The target was an HTH hxlR-type domain-containing protein from Actinomycetota, or possibly one domain of it: MTARKLAPPERSGGASCPVIEGVMGVLGRAWAGAVIEALLVGNTRFTEIARYVGGATDAVLSARLKELCARGLVIRHVEPGPPVSVTYTLTEAGHDAAPVLEAIRAYGQAHPEVTALT

The binder began as this nanobody: QVQLVESGGALVQPGGSLRLSCAASGRTSSLSAARWYRQAPGKEREWVAYISLSNGFALYEDSVKGRFTISRDDARNTVYLQMNSLKPEDTAVYYCAADSIRRNRPNDYWGQGTQVTVSS

A model of the two together, with the target as the first chain:
Amino acid sequence: MTARKLAPPERSGGASCPVIEGVMGVLGRAWAGAVIEALLVGNTRFTEIARYVGGATDAVLSARLKELCARGLVIRHVEPGPPVSVTYTLTEAGHDAAPVLEAIRAYGQAHPEVTALT
Amino acid sequence: QVQLVESGGALVQPGGSLRLSCAASGRTSSLSAARWYRQAPGKEREWVAYISLSNGFALYEDSVKGRFTISRDDARNTVYLQMNSLKPEDTAVYYCAADSIRRNRPNDYWGQGTQVTVSS
Repeated sequence: MTARKLAPPERSGGASCPVIEGVMGVLGRAWAGAVIEALLVGNTRFTEIARYVGGATDAVLSARLKELCARGLVIRHVEPGPPVSVTYTLTEAGHDAAPVLEAIRAYGQAHPEVTALT
Repeated sequence: QVQLVESGGALVQPGGSLRLSCAASGRTSSLSAARWYRQAPGKEREWVAYISLSNGFALYEDSVKGRFTISRDDARNTVYLQMNSLKPEDTAVYYCAADSIRRNRPNDYWGQGTQVTVSS
């Protein structure tokens, strides 16, 4: 399979870089980072992930997991048998989000006014 | 097959330090990540630290951040947990676990655990 290559934009470092916008369309979704972190620390079952994340409804969490699967960051595994077992794991791309999430966390800690919530 | 063996658990005073080891043997080239967990008496097992075996990036549970450091020695197929400024709350059996690339599953392998006790 041939990789698709986009022409570089003339304005490097601009605010509307397509690569950054594409990544933020995945990682910038509510609870996406928390779900990835839950998987990074070894949770694989929906109930474990939900407990780790702690604030998302089951419907939102399920939607986020589906989106992460569709974008290639997560794999959903179904193991047949009594009972059927469903687990979630990170792909290589999902694992490589860890440094990105840590940089976001460090940024928020360094700039608390940006993350001030009411 | 991979086997994990923890070592280095001991009785130490509060404020003390320990280094735990998790030695891997067998088909260790298939490992992609390692984690430390701990389980105190009567409590659920909890995650402590993570390290990627491909790039060395590490994550820590909040209560140990700044006190514990996970590291690796690829030549010895060993992962370490350096524990500093130990507190009585750190008392637990410590387990290492590792991911297998081939099974694409986290925590496919577990050690038997090593006891850490922090008390006067």

Every structure here was computed, and every outcome came from comparing predicted interfaces rather than from measurement.

The first trial put leucine in place of Arg35, in the binder's CDR1, and methionine in place of Tyr50, in CDR2. Neither old residue had assignable contacts, because the starting design could not be placed reliably on the target. That design, our incumbent, was predicted to remain the better binder. The variant's placement was also uncertain, and both replacements were dropped.

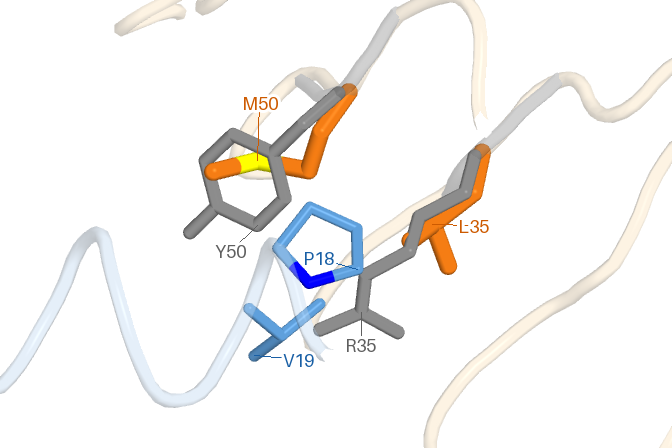
Leucine and methionine in place of Arg35 and Tyr50, with the old binder overlaid on the new pose, old side chains gray, new ones orange and target Pro18 and Val19 blue. In every panel, a dashed line is a polar contact in that particular model; the text follows the consensus of the predictions, so the two can differ.

The second trial put arginine in place of the binder's Tyr50, whose partners were still unknown. The prediction was that this binder might well hold the target less avidly. No trustworthy pose emerged to say why.

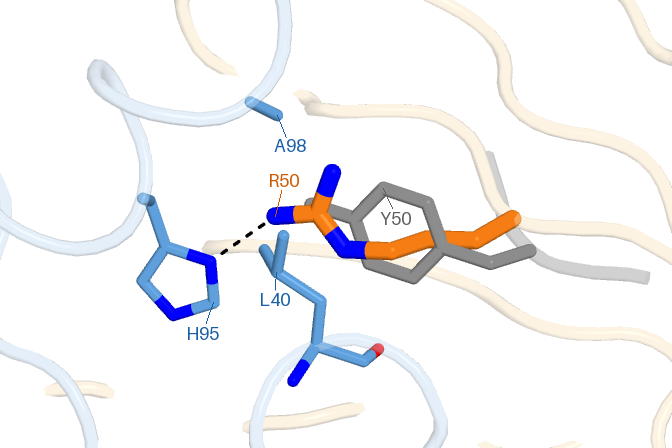
Arginine in place of Tyr50, with target Leu40, His95 and Ala98.

Next came leucine in place of the binder's Arg35 on its own, again with no known contacts. Predicted binding was impaired. The complex remained ill defined, and arginine stayed.

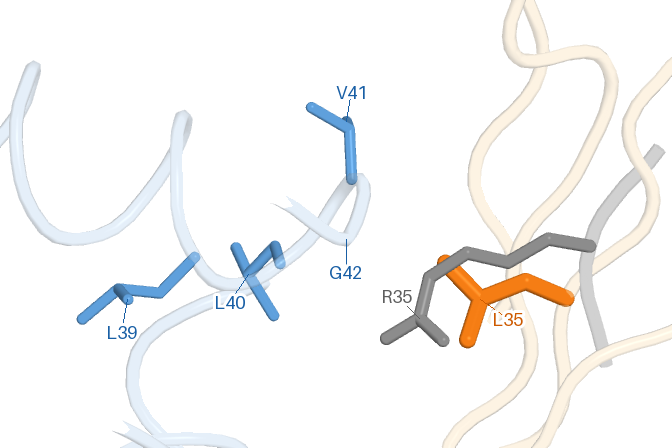
Leucine in place of Arg35, with target Leu39 through Gly42.

The fourth trial combined tryptophan in place of Phe57, in CDR2, with leucine in place of Pro106, in CDR3, neither having established partners. What happened to modelled binding was that it went down. Without a dependable structure, the loss could not be traced to either replacement.

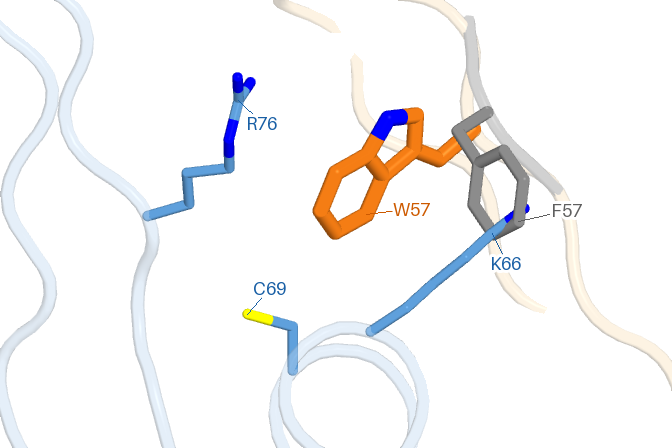
Tryptophan in place of Phe57, the old binder overlaid on the new pose, with target Lys66, Cys69 and Arg76.

Tryptophan in place of Phe57 was then tried alone. The binder bearing it underperformed the incumbent in the prediction. So the larger ring was a handicap by itself, though there were no reliable contacts to explain it.

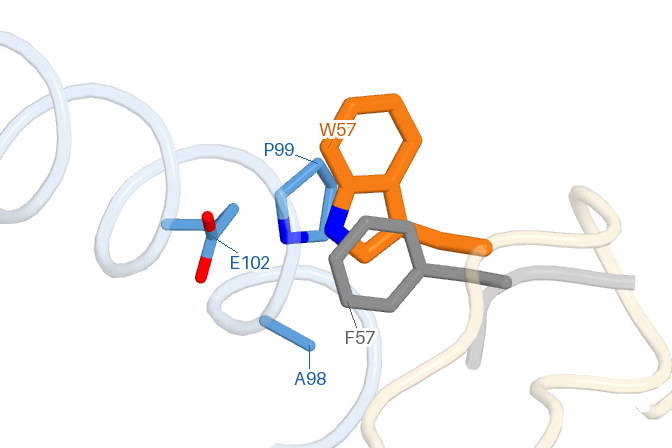
Tryptophan in place of Phe57, with target Ala98, Pro99 and Glu102.

The sixth trial put phenylalanine in place of the binder's Tyr50, removing just a hydroxyl. If that went ahead, the incumbent was expected to be the better binder. The hydroxyl seemed to matter, although the pose was still unresolved.

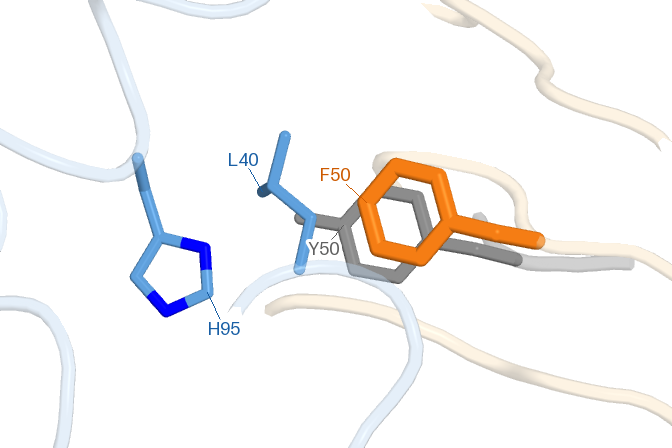
Phenylalanine in place of Tyr50, with target Leu40 and His95.

Valine in place of the binder's Phe57 then traded a ring for a short, branched side chain. By the computation, this binder might well bind less avidly. It found no convincing orientation either, and the starting design stood.

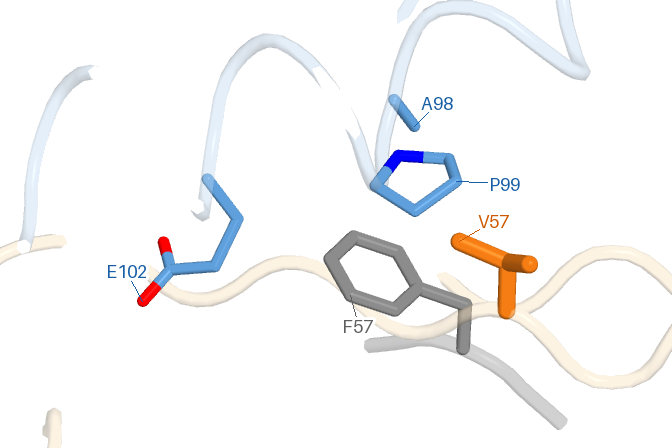
Valine in place of Phe57, with target Ala98, Pro99 and Glu102.

The eighth trial put arginine in place of Ser52, a CDR2 residue with no assignable contacts. Predicted binding was greatly improved, and this became the incumbent. Now there was a well-defined complex, in which Arg52 formed salt bridges with the target's Glu92 and Asp96 and lay against its His95. Those acids sat about a helical turn apart, and a long, positive side chain reaching both probably anchored the nanobody.

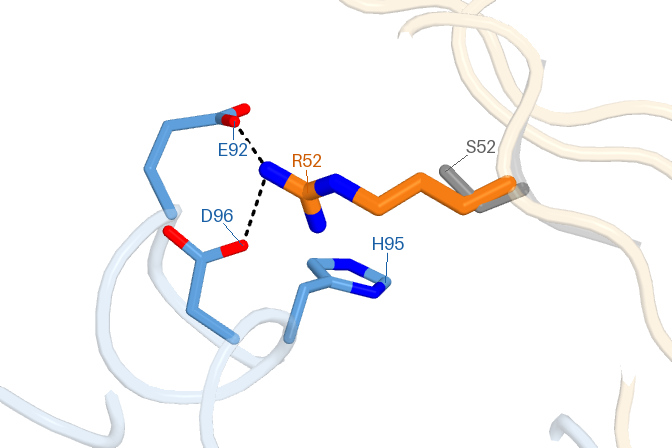
Arginine in place of Ser52, with target Glu92, His95 and Asp96.

On that design came glutamate in place of Tyr50 and methionine in place of Arg52. The tyrosine had rested against target Leu40 and His95, hydrogen bonding to the histidine, while the arginine held the acid pair. Modelled binding went down sharply. The defined pose vanished, plausibly because a positive charge was removed and a negative one added near an acidic patch, though the two effects could not be separated.

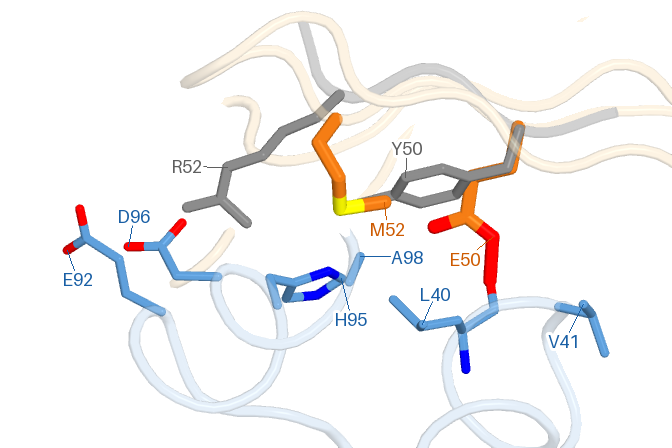
Glutamate and methionine in place of Tyr50 and Arg52, with target residues including Leu40, Glu92, His95 and Asp96.

The tenth trial put methionine in place of Arg35, which had hydrogen bonded to the backbone of target Leu40 and leaned on Val41 and Gly42. The binder bearing it was predicted to fall far short of the incumbent. Methionine made no consistent contact, and small shifts elsewhere, such as binder Arg103 meeting target Ile75, did not compensate. Helix ends often expose backbone carbonyls, so this spot likely wanted a hydrogen bond donor.

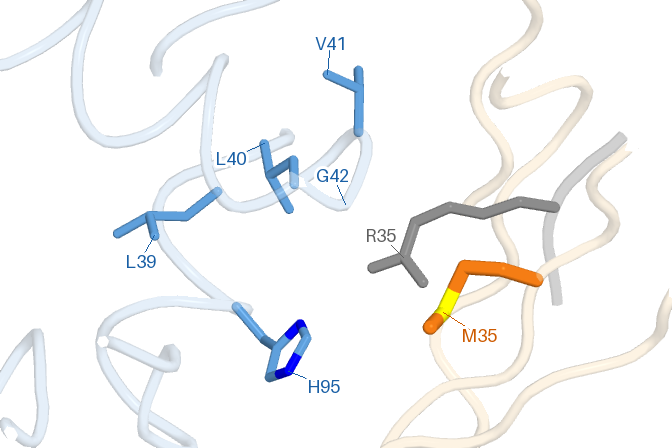
Methionine in place of Arg35, with target Leu39 through Gly42 and His95.

Then came leucine in place of Phe57, whose ring had covered target Ala98 and Pro99. With that replacement, the incumbent was expected to be much the better binder. The nanobody could no longer be placed with confidence. Being hydrophobic was apparently insufficient, and a flat ring of this size may have suited that stretch of helix.

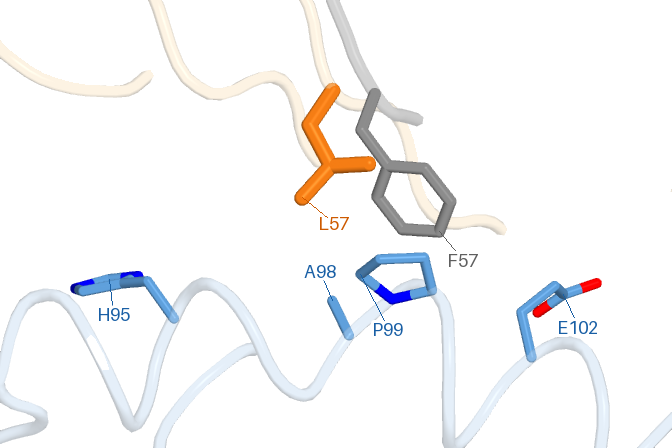
Leucine in place of Phe57, with target His95, Ala98, Pro99 and Glu102.

The twelfth trial put threonine in place of Tyr50, the binder's link between target Leu40 and His95. The modelling suggested a binder that might well bind far less avidly. Again the pose became uncertain. Threonine offered a hydroxyl, but presumably lacked the reach and surface of the ring.

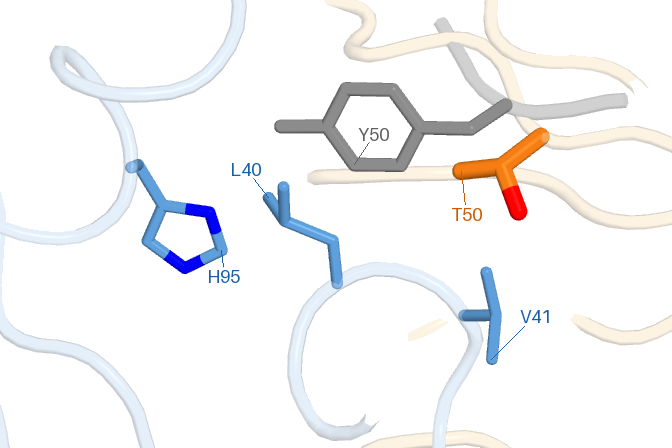
Threonine in place of Tyr50, with target Leu40, Val41 and His95.

Next was lysine in place of Arg52, the partner of target Glu92, His95 and Asp96. Predicted binding was essentially preserved. Lysine kept both salt bridges and the histidine contact, suggesting that positive charge on a long chain mattered more than arginine's particular shape. With nothing clearly gained, arginine stayed.

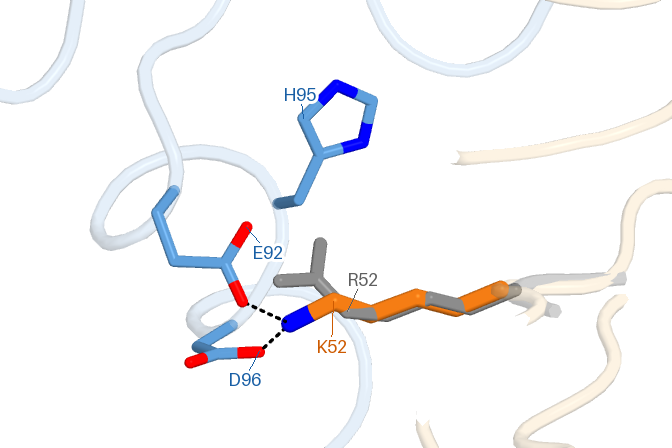
Lysine in place of Arg52, with target Glu92, His95 and Asp96.

The fourteenth trial put leucine in place of Tyr50, again at the contact with target Leu40 and His95. What happened to computed binding was that it fell. Leucine still met Leu40 but lost His95, while binder Arg35 slipped from target Gly42 and binder Leu59 from target Glu102. Hydrophobic bulk seemed to do only part of tyrosine's job, consistent with the earlier phenylalanine result.

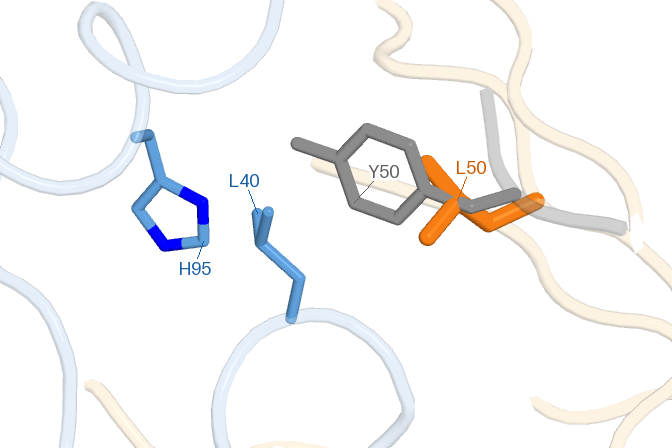
Leucine in place of Tyr50, with target Leu40 and His95.

The fifteenth trial put valine in place of Ala33, a CDR1 residue with no lasting hold on the target. The binder bearing it far outperformed the incumbent in the prediction, and took over. Valine only grazed target His95, while a salt bridge appeared between binder Arg105 and target Glu79. The extra bulk may have settled the neighbouring loops, since so light a touch hardly explained the gain.

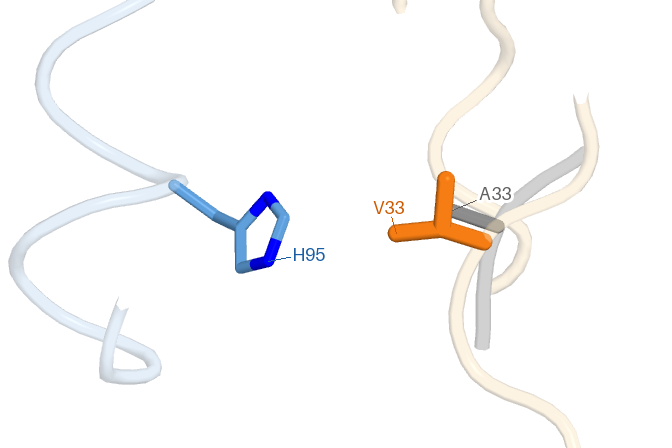
Valine in place of Ala33, with target His95.

Serine in place of Arg52 then came together with arginine in place of Asn104, in CDR3. Arg52 had engaged the target's acid pair and His95, and Asn104 had sat against target His77. If both went ahead, the incumbent was predicted to be the better binder. Serine made no regular contact, and Arg104 merely brushed Ile75, His77 and Thr89 on the target's strands. The lost salt bridges were a likely cost, but neither replacement was tested alone on this design.

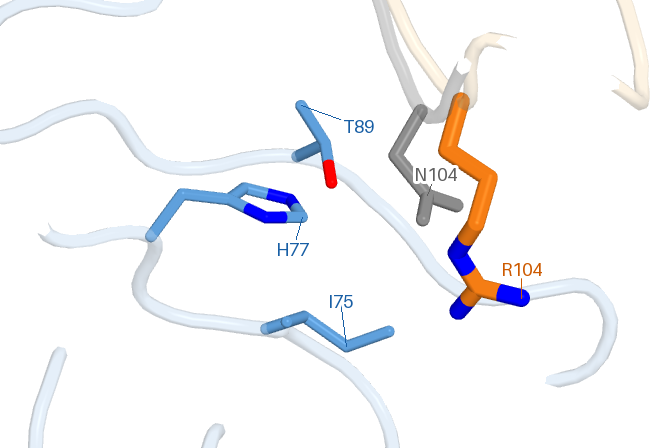
Arginine in place of Asn104, with target Ile75, His77 and Thr89.

The seventeenth trial put aspartate in place of Ser100 and alanine in place of Pro106, both in CDR3. The serine had no stable partner, whereas the proline pressed on target Thr44 and Thr89. By prediction, this binder might well bind more avidly, and both replacements were kept. Asp100 also lacked a steady partner, and Ala106 only skimmed target Gly42, Thr44 and Thr89. Elsewhere, binder Val33 settled against target His95, binder Ile101 met target Glu92, and binder Asn104 gained a backbone hydrogen bond with target His77. Together, the replacements perhaps let the loop seat itself better.

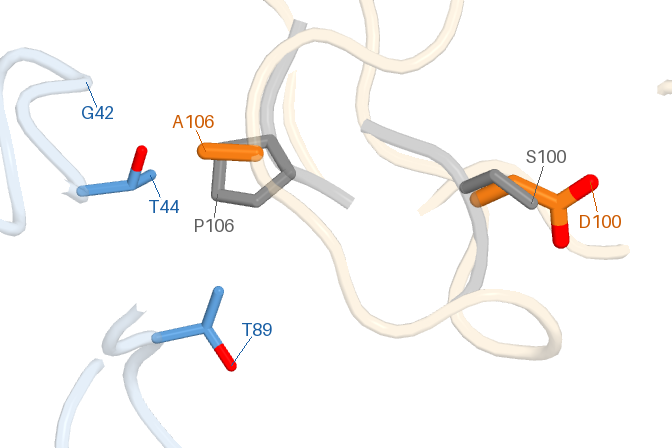
Aspartate and alanine in place of Ser100 and Pro106, with target Gly42, Thr44 and Thr89.

The eighteenth trial put leucine in place of Ala106, with its light touch on target Gly42, Thr44 and Thr89. Predicted binding was severely impaired. Leucine did make fuller contact with Gly42 and Thr44, so the contacts alone did not explain the loss. Bulk here may have hindered the seating of CDR3.

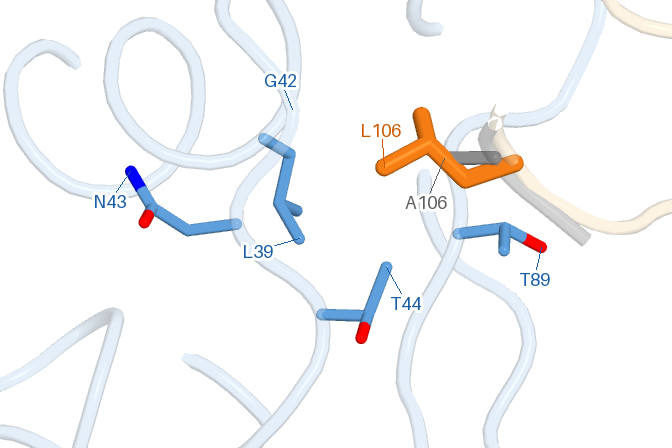
Leucine in place of Ala106, with target Leu39, Gly42, Asn43, Thr44 and Thr89.

The best design overall thus came from the seventeenth trial, carrying Val33, Arg52, Asp100 and Ala106. It had a confidently modelled interface and was predicted to bind far better than the starting nanobody. Its sequence was: QVQLVESGGALVQPGGSLRLSCAASGRTSSLSVARWYRQAPGKEREWVAYIRLSNGFALYEDSVKGRFTISRDDARNTVYLQMNSLKPEDTAVYYCAADDIRRNRANDYWGQGTQVTVSS

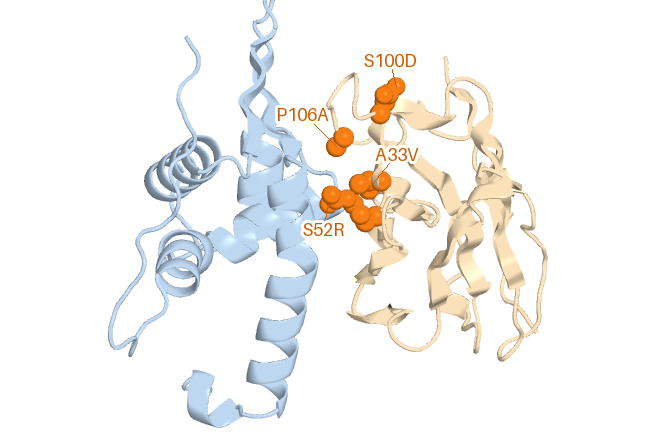
The whole final complex, with the target pale blue, the binder pale orange and side chains that differ from the start as orange spheres.

So what did this target want? The predictions favored a long, positive side chain at binder position 52, arginine or lysine, facing target Glu92 and Asp96, although only the Asp96 bridge remained in the final model. They favored binder Tyr50 for its ring and hydroxyl against target Leu40 and His95, binder Arg35 for the backbone of target Leu40, and binder Phe57 over target Ala98, Pro99 and Glu102. Around that core, they preferred valine at binder position 33 and the pairing of Asp100 with Ala106, with CDR3 reaching target His77, Glu79, Thr89 and Glu92. They went against a neutral residue at 52, a hydrophobic one at 35, leucine at 106 and every alternative tried at 50 and 57.